Researcher: The target is a HIT family protein from Actinomycetes, with this sequence: MDTRDRDNDCPFDAEAIRSSEFAGTDHFAAIYNVAPIVPGHSLVVPREHLTSLLDLDPSRQAGFFGFARHVTRFLLAEFSATGFDWIIQDGQDAGQTVCHLHLHVIPRWKGDLPEPGDWYTRLRLPLGETGNGPVDSRARTRLSEEKLQTVVTTLAGRIRAWAS

The starting design is a 72-residue minibinder: MSEETKKKVLKEFDKLFKKHGIDVNEAFKKHNGKISKIGQELYKKLKEKGEEVDLAYLLVYLYIYKEALEKQ

Modelled complex:
Amino acid sequence: MDTRDRDNDCPFDAEAIRSSEFAGTDHFAAIYNVAPIVPGHSLVVPREHLTSLLDLDPSRQAGFFGFARHVTRFLLAEFSATGFDWIIQDGQDAGQTVCHLHLHVIPRWKGDLPEPGDWYTRLRLPLGETGNGPVDSRARTRLSEEKLQTVVTTLAGRIRAWAS
Amino acid sequence: MSEETKKKVLKEFDKLFKKHGIDVNEAFKKHNGKISKIGQELYKKLKEKGEEVDLAYLLVYLYIYKEALEKQ
């Protein structure tokens, strides 16, 4: 399926990626989630607009996961985390709501969520200050633009120093 | 990071730690200055006091705090 036929409403355009990225290569970026479900919740995305992992050129697949592994190792060290989840929800029936391939990288530690599997429910919560959705008592809290930039700038410096 | 931003971050967390009687210097001693471990401990203490903070933002504070200690 040719991704050129997709909607222009992708939230991961080049400007959005640059403003939130703390690490990157020519083809991929690691961006900090504006509404993390746990601290360190990040996304690894191709800079090219691609909807599905299955659309990623085979020649770039090793680079994608190699970069994701590098970012994951950094996040575990930086946040003193003891585990992680990698999640791709590919396709509408898997819960994909953003039509740009993104790999969730979620650092984990004991007691981070009420139960280990609660990441799924947390990813489905509405963004912003209030949800007028289900009776669920919590929405994902958004970081202010100022705090997000401060975090991103710090992580960018830290991962660069960590890698050298 | 600008000095203005550093001051804002310090003020926000200094107030929070003072409010709850949490000793940041003691945490630095306990963990021999290791920011990731200090961050986890202080994050847990703040959560126990009912504060919702992002550990990533707390780590920013701790890096600034450590920098200030080293300049004395």

Where do they meet?

Modeller: The binder's helix 4 lies against target Tyr32, Pro39, Glu78, Phe79 and a helix running through Lys147, Thr150, Val151, Thr154 and Arg158. Binder helices 1 and 3 add flanking contacts. All structures and binding outcomes here are computed by a structure prediction model, with nothing measured experimentally.

Researcher: In helix 1, binder Lys8 packs against target Glu146 and forms a salt bridge with it. What does K8E do?

Modeller: Predicted affinity rises, making this mutant the running best. The bridge is gone and Glu8 sits near a like charge, so the contacts don't explain the gain.

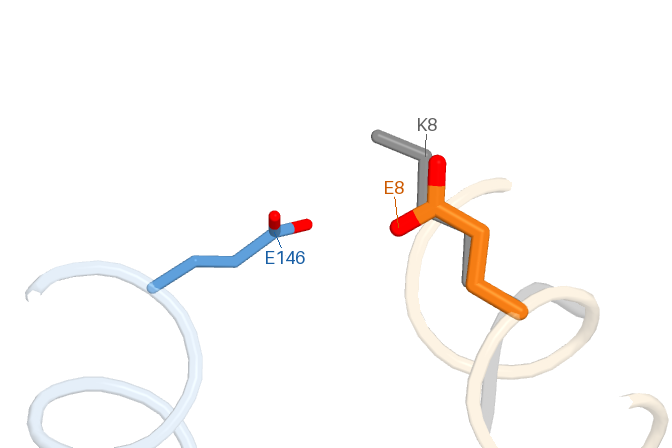
K8E near target Glu146, with the old side chain gray, the new one orange and target residues blue. Only one of the repeated predictions is pictured each time, with dashes for its possible hydrogen bonds; some don't hold up in repeat predictions, and the text doesn't count them.

Researcher: Binder Ser36, in helix 3, now rests on target Glu78 and Ser80. What about S36T?

Modeller: It comes out behind in the prediction. Threonine keeps the Glu78 contact and hydrogen-bonds to Ser80 instead of packing there. Its extra methyl may fit less comfortably.

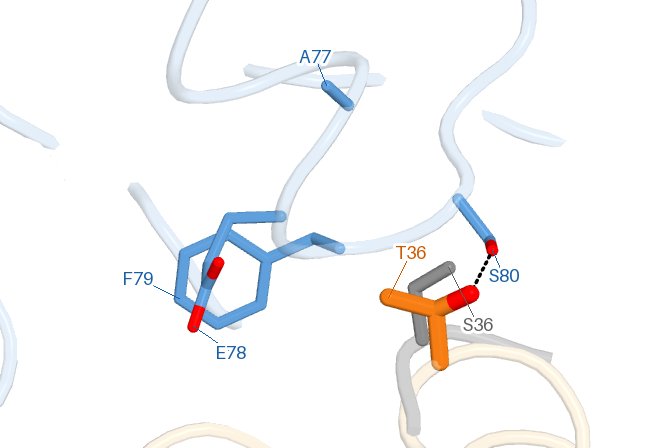
S36T beside target Glu78 and Ser80.

Researcher: Binder Ala56, in helix 4, nestles among target Tyr32, Phe79 and Val151. How does A56V fare?

Modeller: The modelled interaction gets much weaker. Valine also reaches target Pro39 and Leu155, but binder Leu59 and Tyr63 stop packing on target Glu78. The added bulk probably unseats the helix.

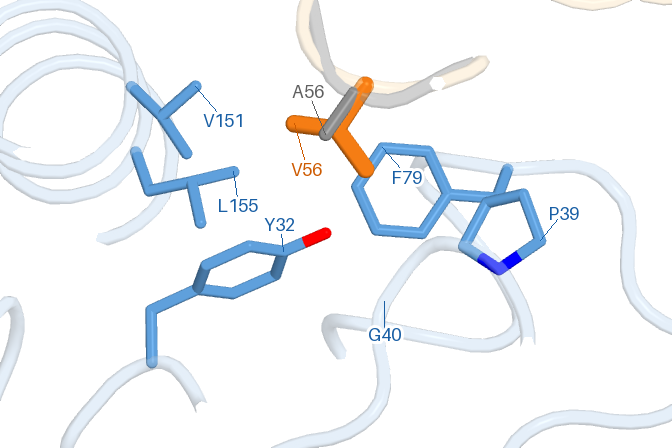
A56V among target Tyr32, Pro39, Phe79, Val151 and Leu155.

Researcher: E12W replaces the helix 1 glutamate that forms a salt bridge with target Lys147. What happens?

Modeller: Predicted affinity falls. Tryptophan finds no lasting contact, so the charge pair seems to be given up for nothing.

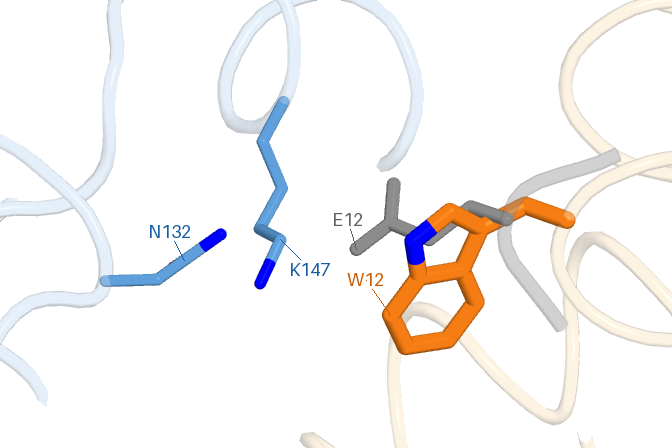
E12W with target Asn132 and Lys147.

Researcher: Binder Ile64, in helix 4, has no consistent contact with the target. And I64L?

Modeller: The prediction is essentially unchanged. Leucine is similarly hydrophobic and also stays clear of the target. The running best keeps isoleucine.

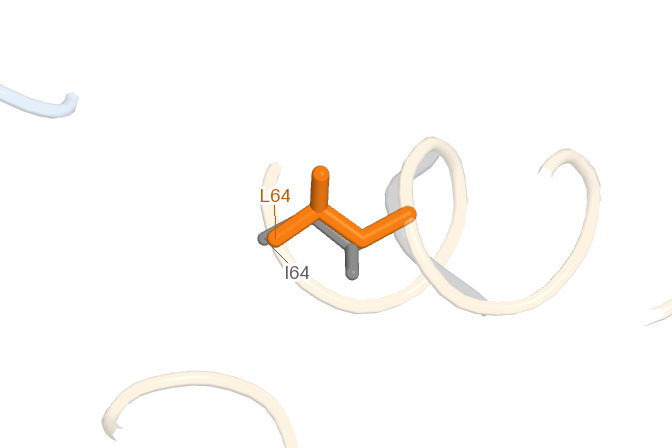
I64L, with no target residue close enough to draw.

Researcher: On the same helix, Leu59 lies against target Glu78 and Phe79. What comes of L59Y?

Modeller: That mutant comes out far behind in the prediction. Tyrosine keeps Phe79 but loses Glu78, and binder Leu55 loses its contact with target Trp109. The ring is probably too large here.

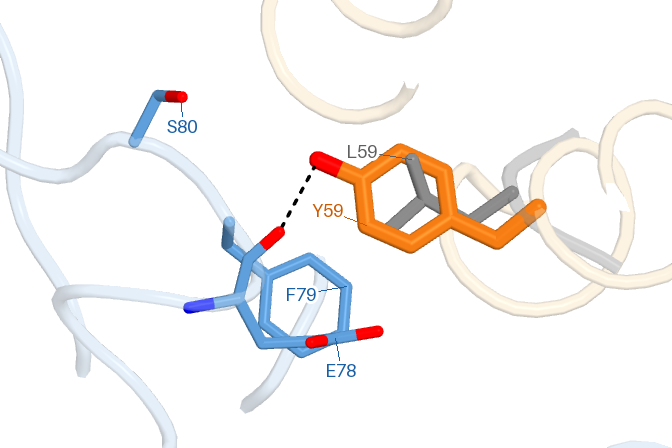
L59Y beside target Glu78, Phe79 and Ser80.

Researcher: Binder Gln40, in helix 3, hydrogen-bonds to the backbone of target Phe79 and touches Trp109. What does Q40F do?

Modeller: It weakens the modelled interaction. Phenylalanine packs against target Ser80 and Trp109, but that apparently cannot replace the hydrogen bond.

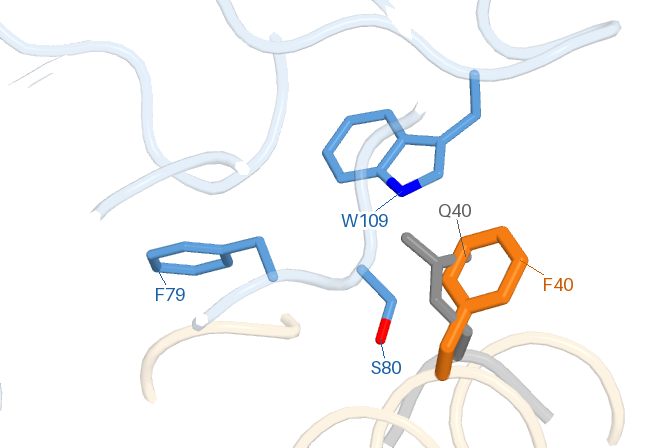
Q40F near target Phe79, Ser80 and Trp109.

Researcher: Back at binder Ala56, among target Tyr32, Phe79 and Val151, what about A56Y?

Modeller: Predicted affinity falls sharply. Tyrosine leaves Tyr32, hydrogen-bonds to target Glu78 and reaches Thr154 and Leu155, while binder Ser36 and Leu55 lose packing. As with valine, the new contacts seem to come at the cost of overall fit.

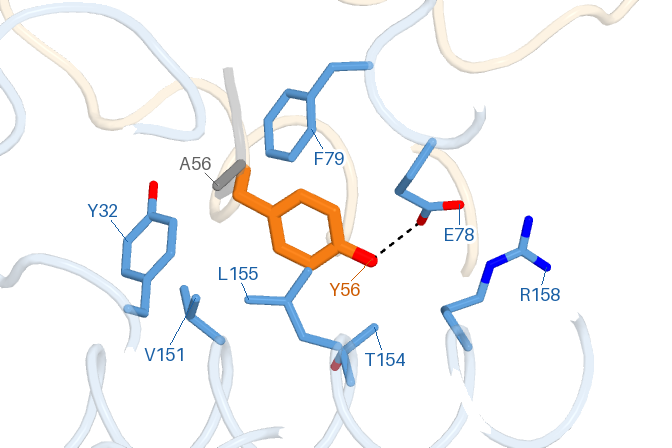
A56Y among target Glu78, Phe79, Val151, Thr154 and Leu155.

Researcher: Q40E swaps the amide that meets target Phe79 and Trp109 for a carboxylate. How does that go?

Modeller: The modelled interaction becomes far weaker. Glutamate loses both contacts and only grazes target Ser80. Like phenylalanine, its charged side chain cannot donate a hydrogen bond, which is probably what the target backbone needs.

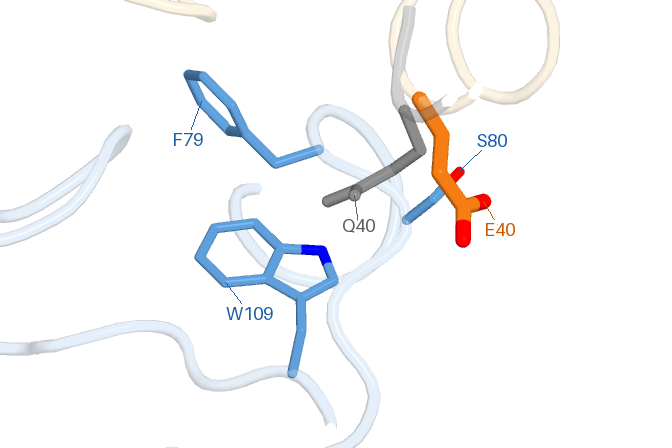
Q40E near target Phe79, Ser80 and Trp109.

Researcher: Binder Tyr57, in helix 4, covers target Lys147, Thr150 and Val151. What happens with Y57S?

Modeller: There is a large fall in predicted affinity. Serine just brushes Lys147, and the salt bridge from binder Glu12 disappears too. The ring likely supplies packing and steadies nearby contacts.

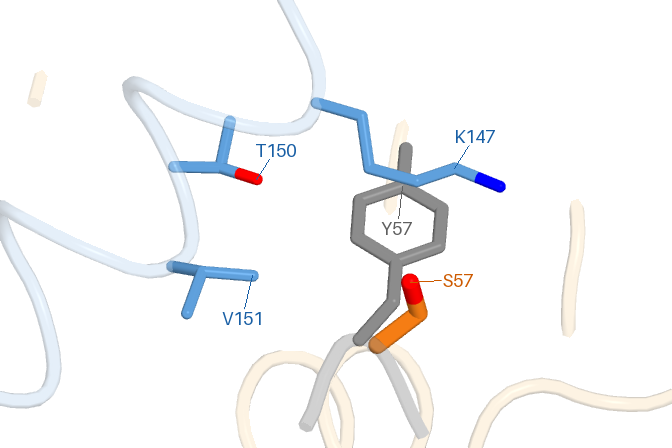
Y57S facing target Lys147, Thr150 and Val151.

Researcher: Binder Glu52, in a loop, only skims target Asn132. And E52L?

Modeller: It comes out about level in the prediction and is not kept. Leu52 makes a backbone-to-backbone hydrogen bond with target Gly133, which needs no particular side chain.

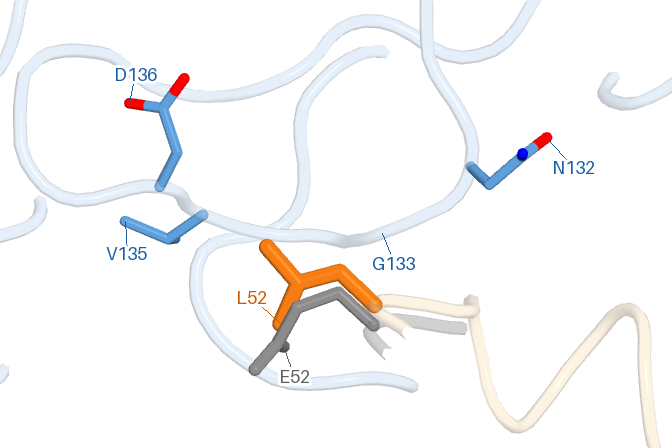
E52L near target Asn132 and Gly133.

Researcher: E8D shortens the binder glutamate lying near target Glu146. What follows?

Modeller: Predicted affinity falls. Aspartate makes no stable contact, and binder Ser36 and Gln40 lose their packing on target Glu78 and Trp109. Negative charge alone therefore doesn't account for glutamate's advantage. Aspartate's poorer fit in helices may matter.

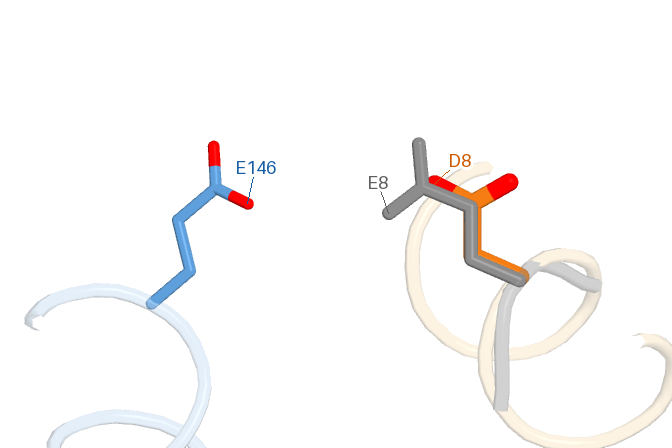
E8D near target Glu146.

Researcher: Y57F removes the hydroxyl from the binder ring lying on target Lys147, Thr150 and Val151. How does it fare?

Modeller: Behind in the prediction, though less so than serine. Phenylalanine trades Thr150 for target Leu143, and binder Tyr43, Ala56 and Leu59 lose some packing. The ring seems to do much of the work, with the hydroxyl perhaps helping to position it.

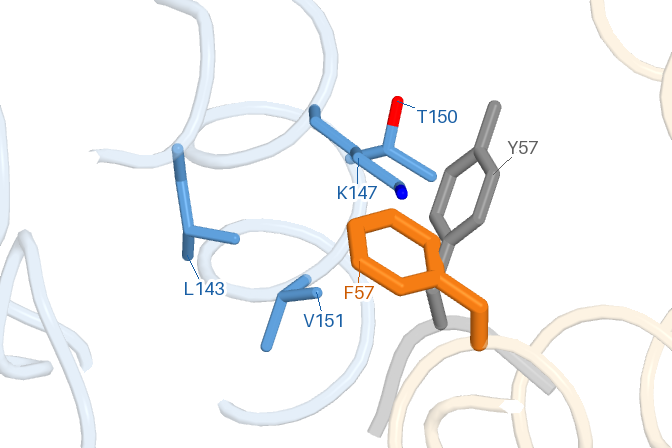
Y57F against target Leu143, Lys147, Thr150 and Val151.

Researcher: Binder Leu55, early in helix 4, sits against target Pro39, Phe79 and Trp109. What about L55W?

Modeller: The modelled interaction weakens greatly. Tryptophan keeps Pro39 and Trp109 but loses Phe79, and binder Gln40's hydrogen bond goes too. This hydrophobic patch appears to suit leucine's compact shape.

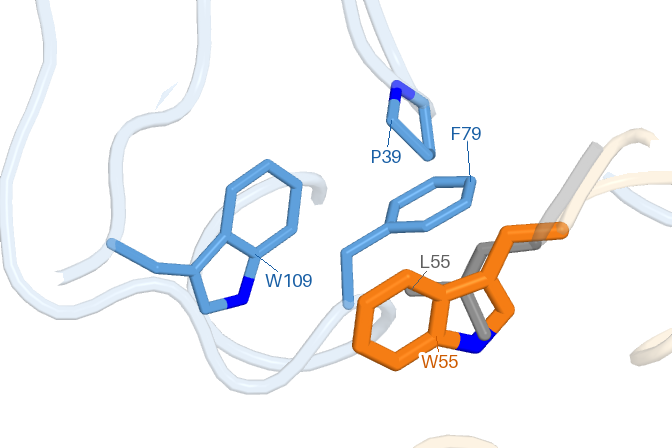
L55W among target Pro39, Phe79 and Trp109.

Researcher: Binder Val60, in helix 4, meets target Thr150, Val151 and Thr154. What does V60I do?

Modeller: It comes out well behind in the prediction. Isoleucine touches the same residues, but binder Ala56 loses target Tyr32. Even one extra carbon may prop the helices apart.

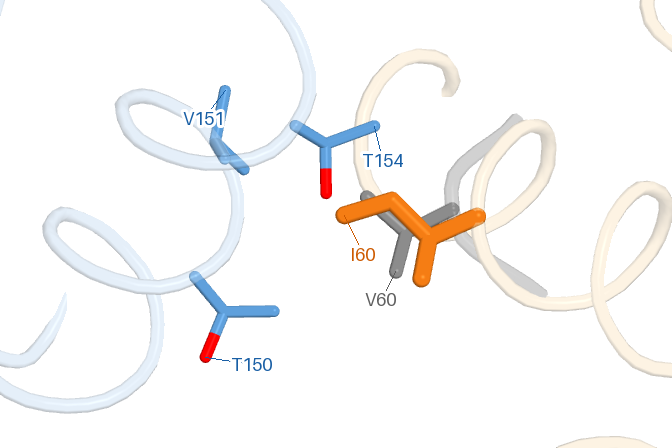
V60I facing target Thr150, Val151 and Thr154.

Researcher: And V60A, at that same valine against target Thr150, Val151 and Thr154?

Modeller: Predicted affinity rises, and this change joins K8E in the running best. Alanine touches only Thr154, while binder Met1 gains target Thr153. A smaller side chain plausibly lets the binder settle more comfortably.

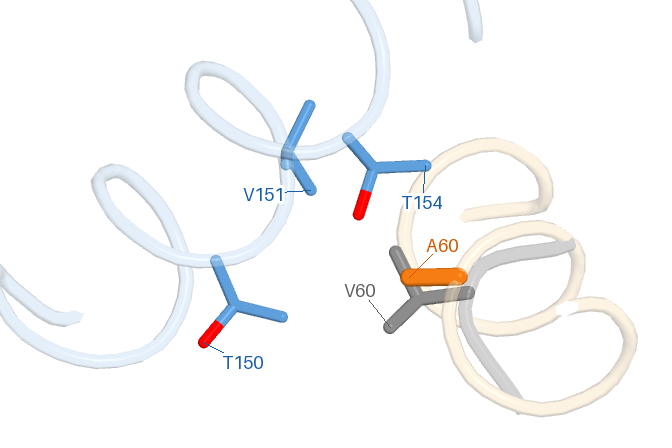
V60A facing target Thr150, Val151 and Thr154.

Researcher: A56G removes the binder methyl that touches target Tyr32, Phe79 and Val151. What is the result?

Modeller: The modelled interaction gets stronger, so the running best takes this change too. Glycine hardly touches those residues, but binder Asp54 now packs on Tyr32, and Ser36 on target Glu78. Glycine usually destabilizes helices, yet here a closer approach may outweigh that, consistent with valine and tyrosine.

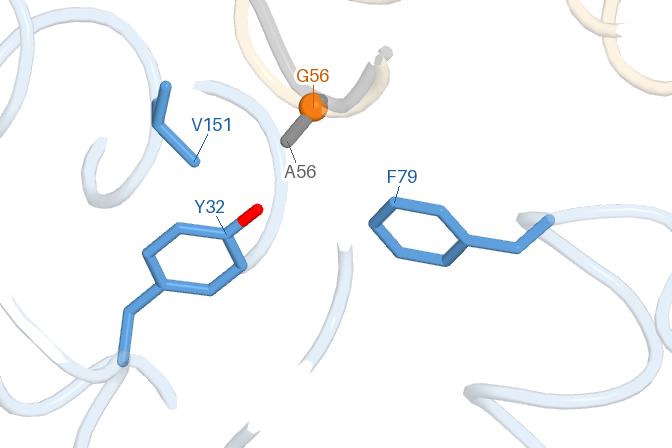
A56G beside target Tyr32, Phe79 and Val151.

Researcher: Binder Val9, in helix 1, makes only glancing contact with target Thr150. What about V9Q?

Modeller: Predicted affinity falls steeply. Glutamine's contact is just as faint, but binder Met1, Ser36 and Leu55 lose packing on target Thr153, Glu78 and Trp109, respectively. Valine may support the binder's own fold, though the contacts can't establish that.

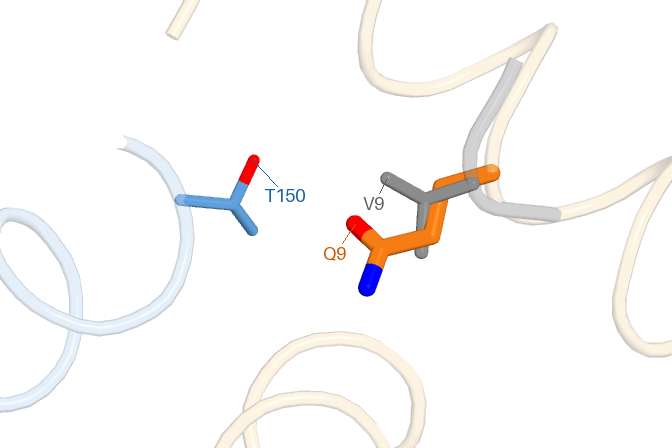
V9Q near target Thr150.

Researcher: L55R puts a charge where binder leucine meets target Pro39, Phe79 and Trp109. How does it come out?

Modeller: Behind in the prediction. Arginine keeps Pro39 and Phe79 but loses Trp109, and binder Gln40 loses its hydrogen bond and packing. Like tryptophan, it seems to fit only part of the patch while disturbing Gln40.

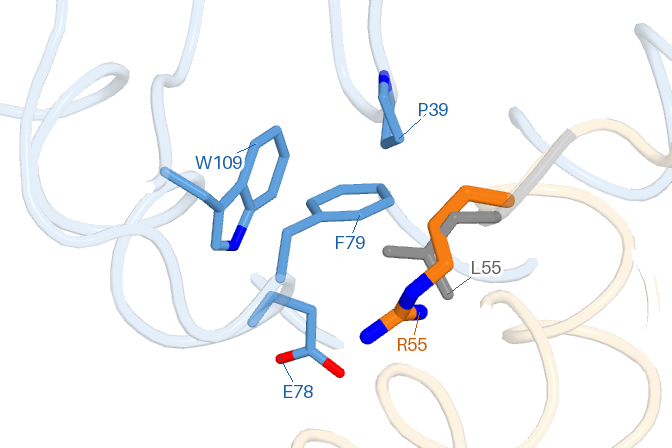
L55R among target Pro39, Glu78, Phe79 and Trp109.

Researcher: Which design is best overall?

Modeller: K8E+V60A+A56G, which comes out far ahead of the start in the prediction and has a confidently modelled interface. Its sequence is: MSEETKKEVLKEFDKLFKKHGIDVNEAFKKHNGKISKIGQELYKKLKEKGEEVDLGYLLAYLYIYKEALEKQ

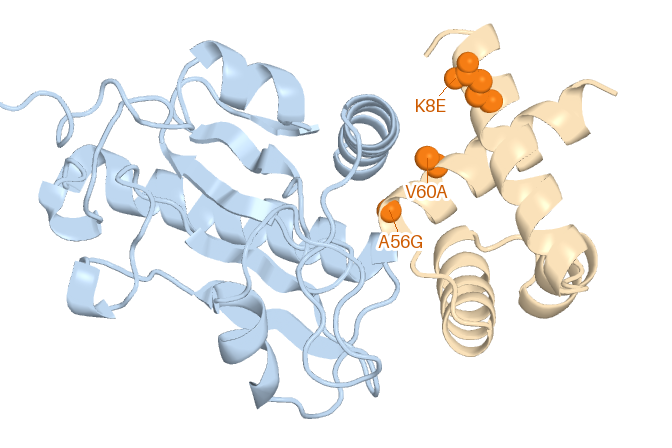
The final complex, with the target pale blue, the binder pale orange and the changed side chains as orange spheres.

Researcher: What does this target want from a binder?

Modeller: The predictions favor a closely seated helix 4, with glycine at binder position 56 and alanine at 60 facing the target surface from Phe79 to Thr154. Around them, they favor Leu55 on target Pro39, Phe79 and Trp109, Leu59 on target Glu78 and Phe79, and Tyr57 across target Lys147, Thr150 and Val151. Binder Tyr63 hydrogen-bonds to target Glu78 and Arg158, and Asp54 to target Tyr32, though neither is varied here.

On the flanks, they favor binder Gln40's amide for the target Phe79 backbone, a small Ser36 by target Ser80, and Glu12 paired with target Lys147. Binder Glu8 and Val9 are preferred for less clear reasons. They disfavor added bulk at 55, 56, 59 or 60, losing the ring at 57, and removing the hydrogen-bond donor at 40.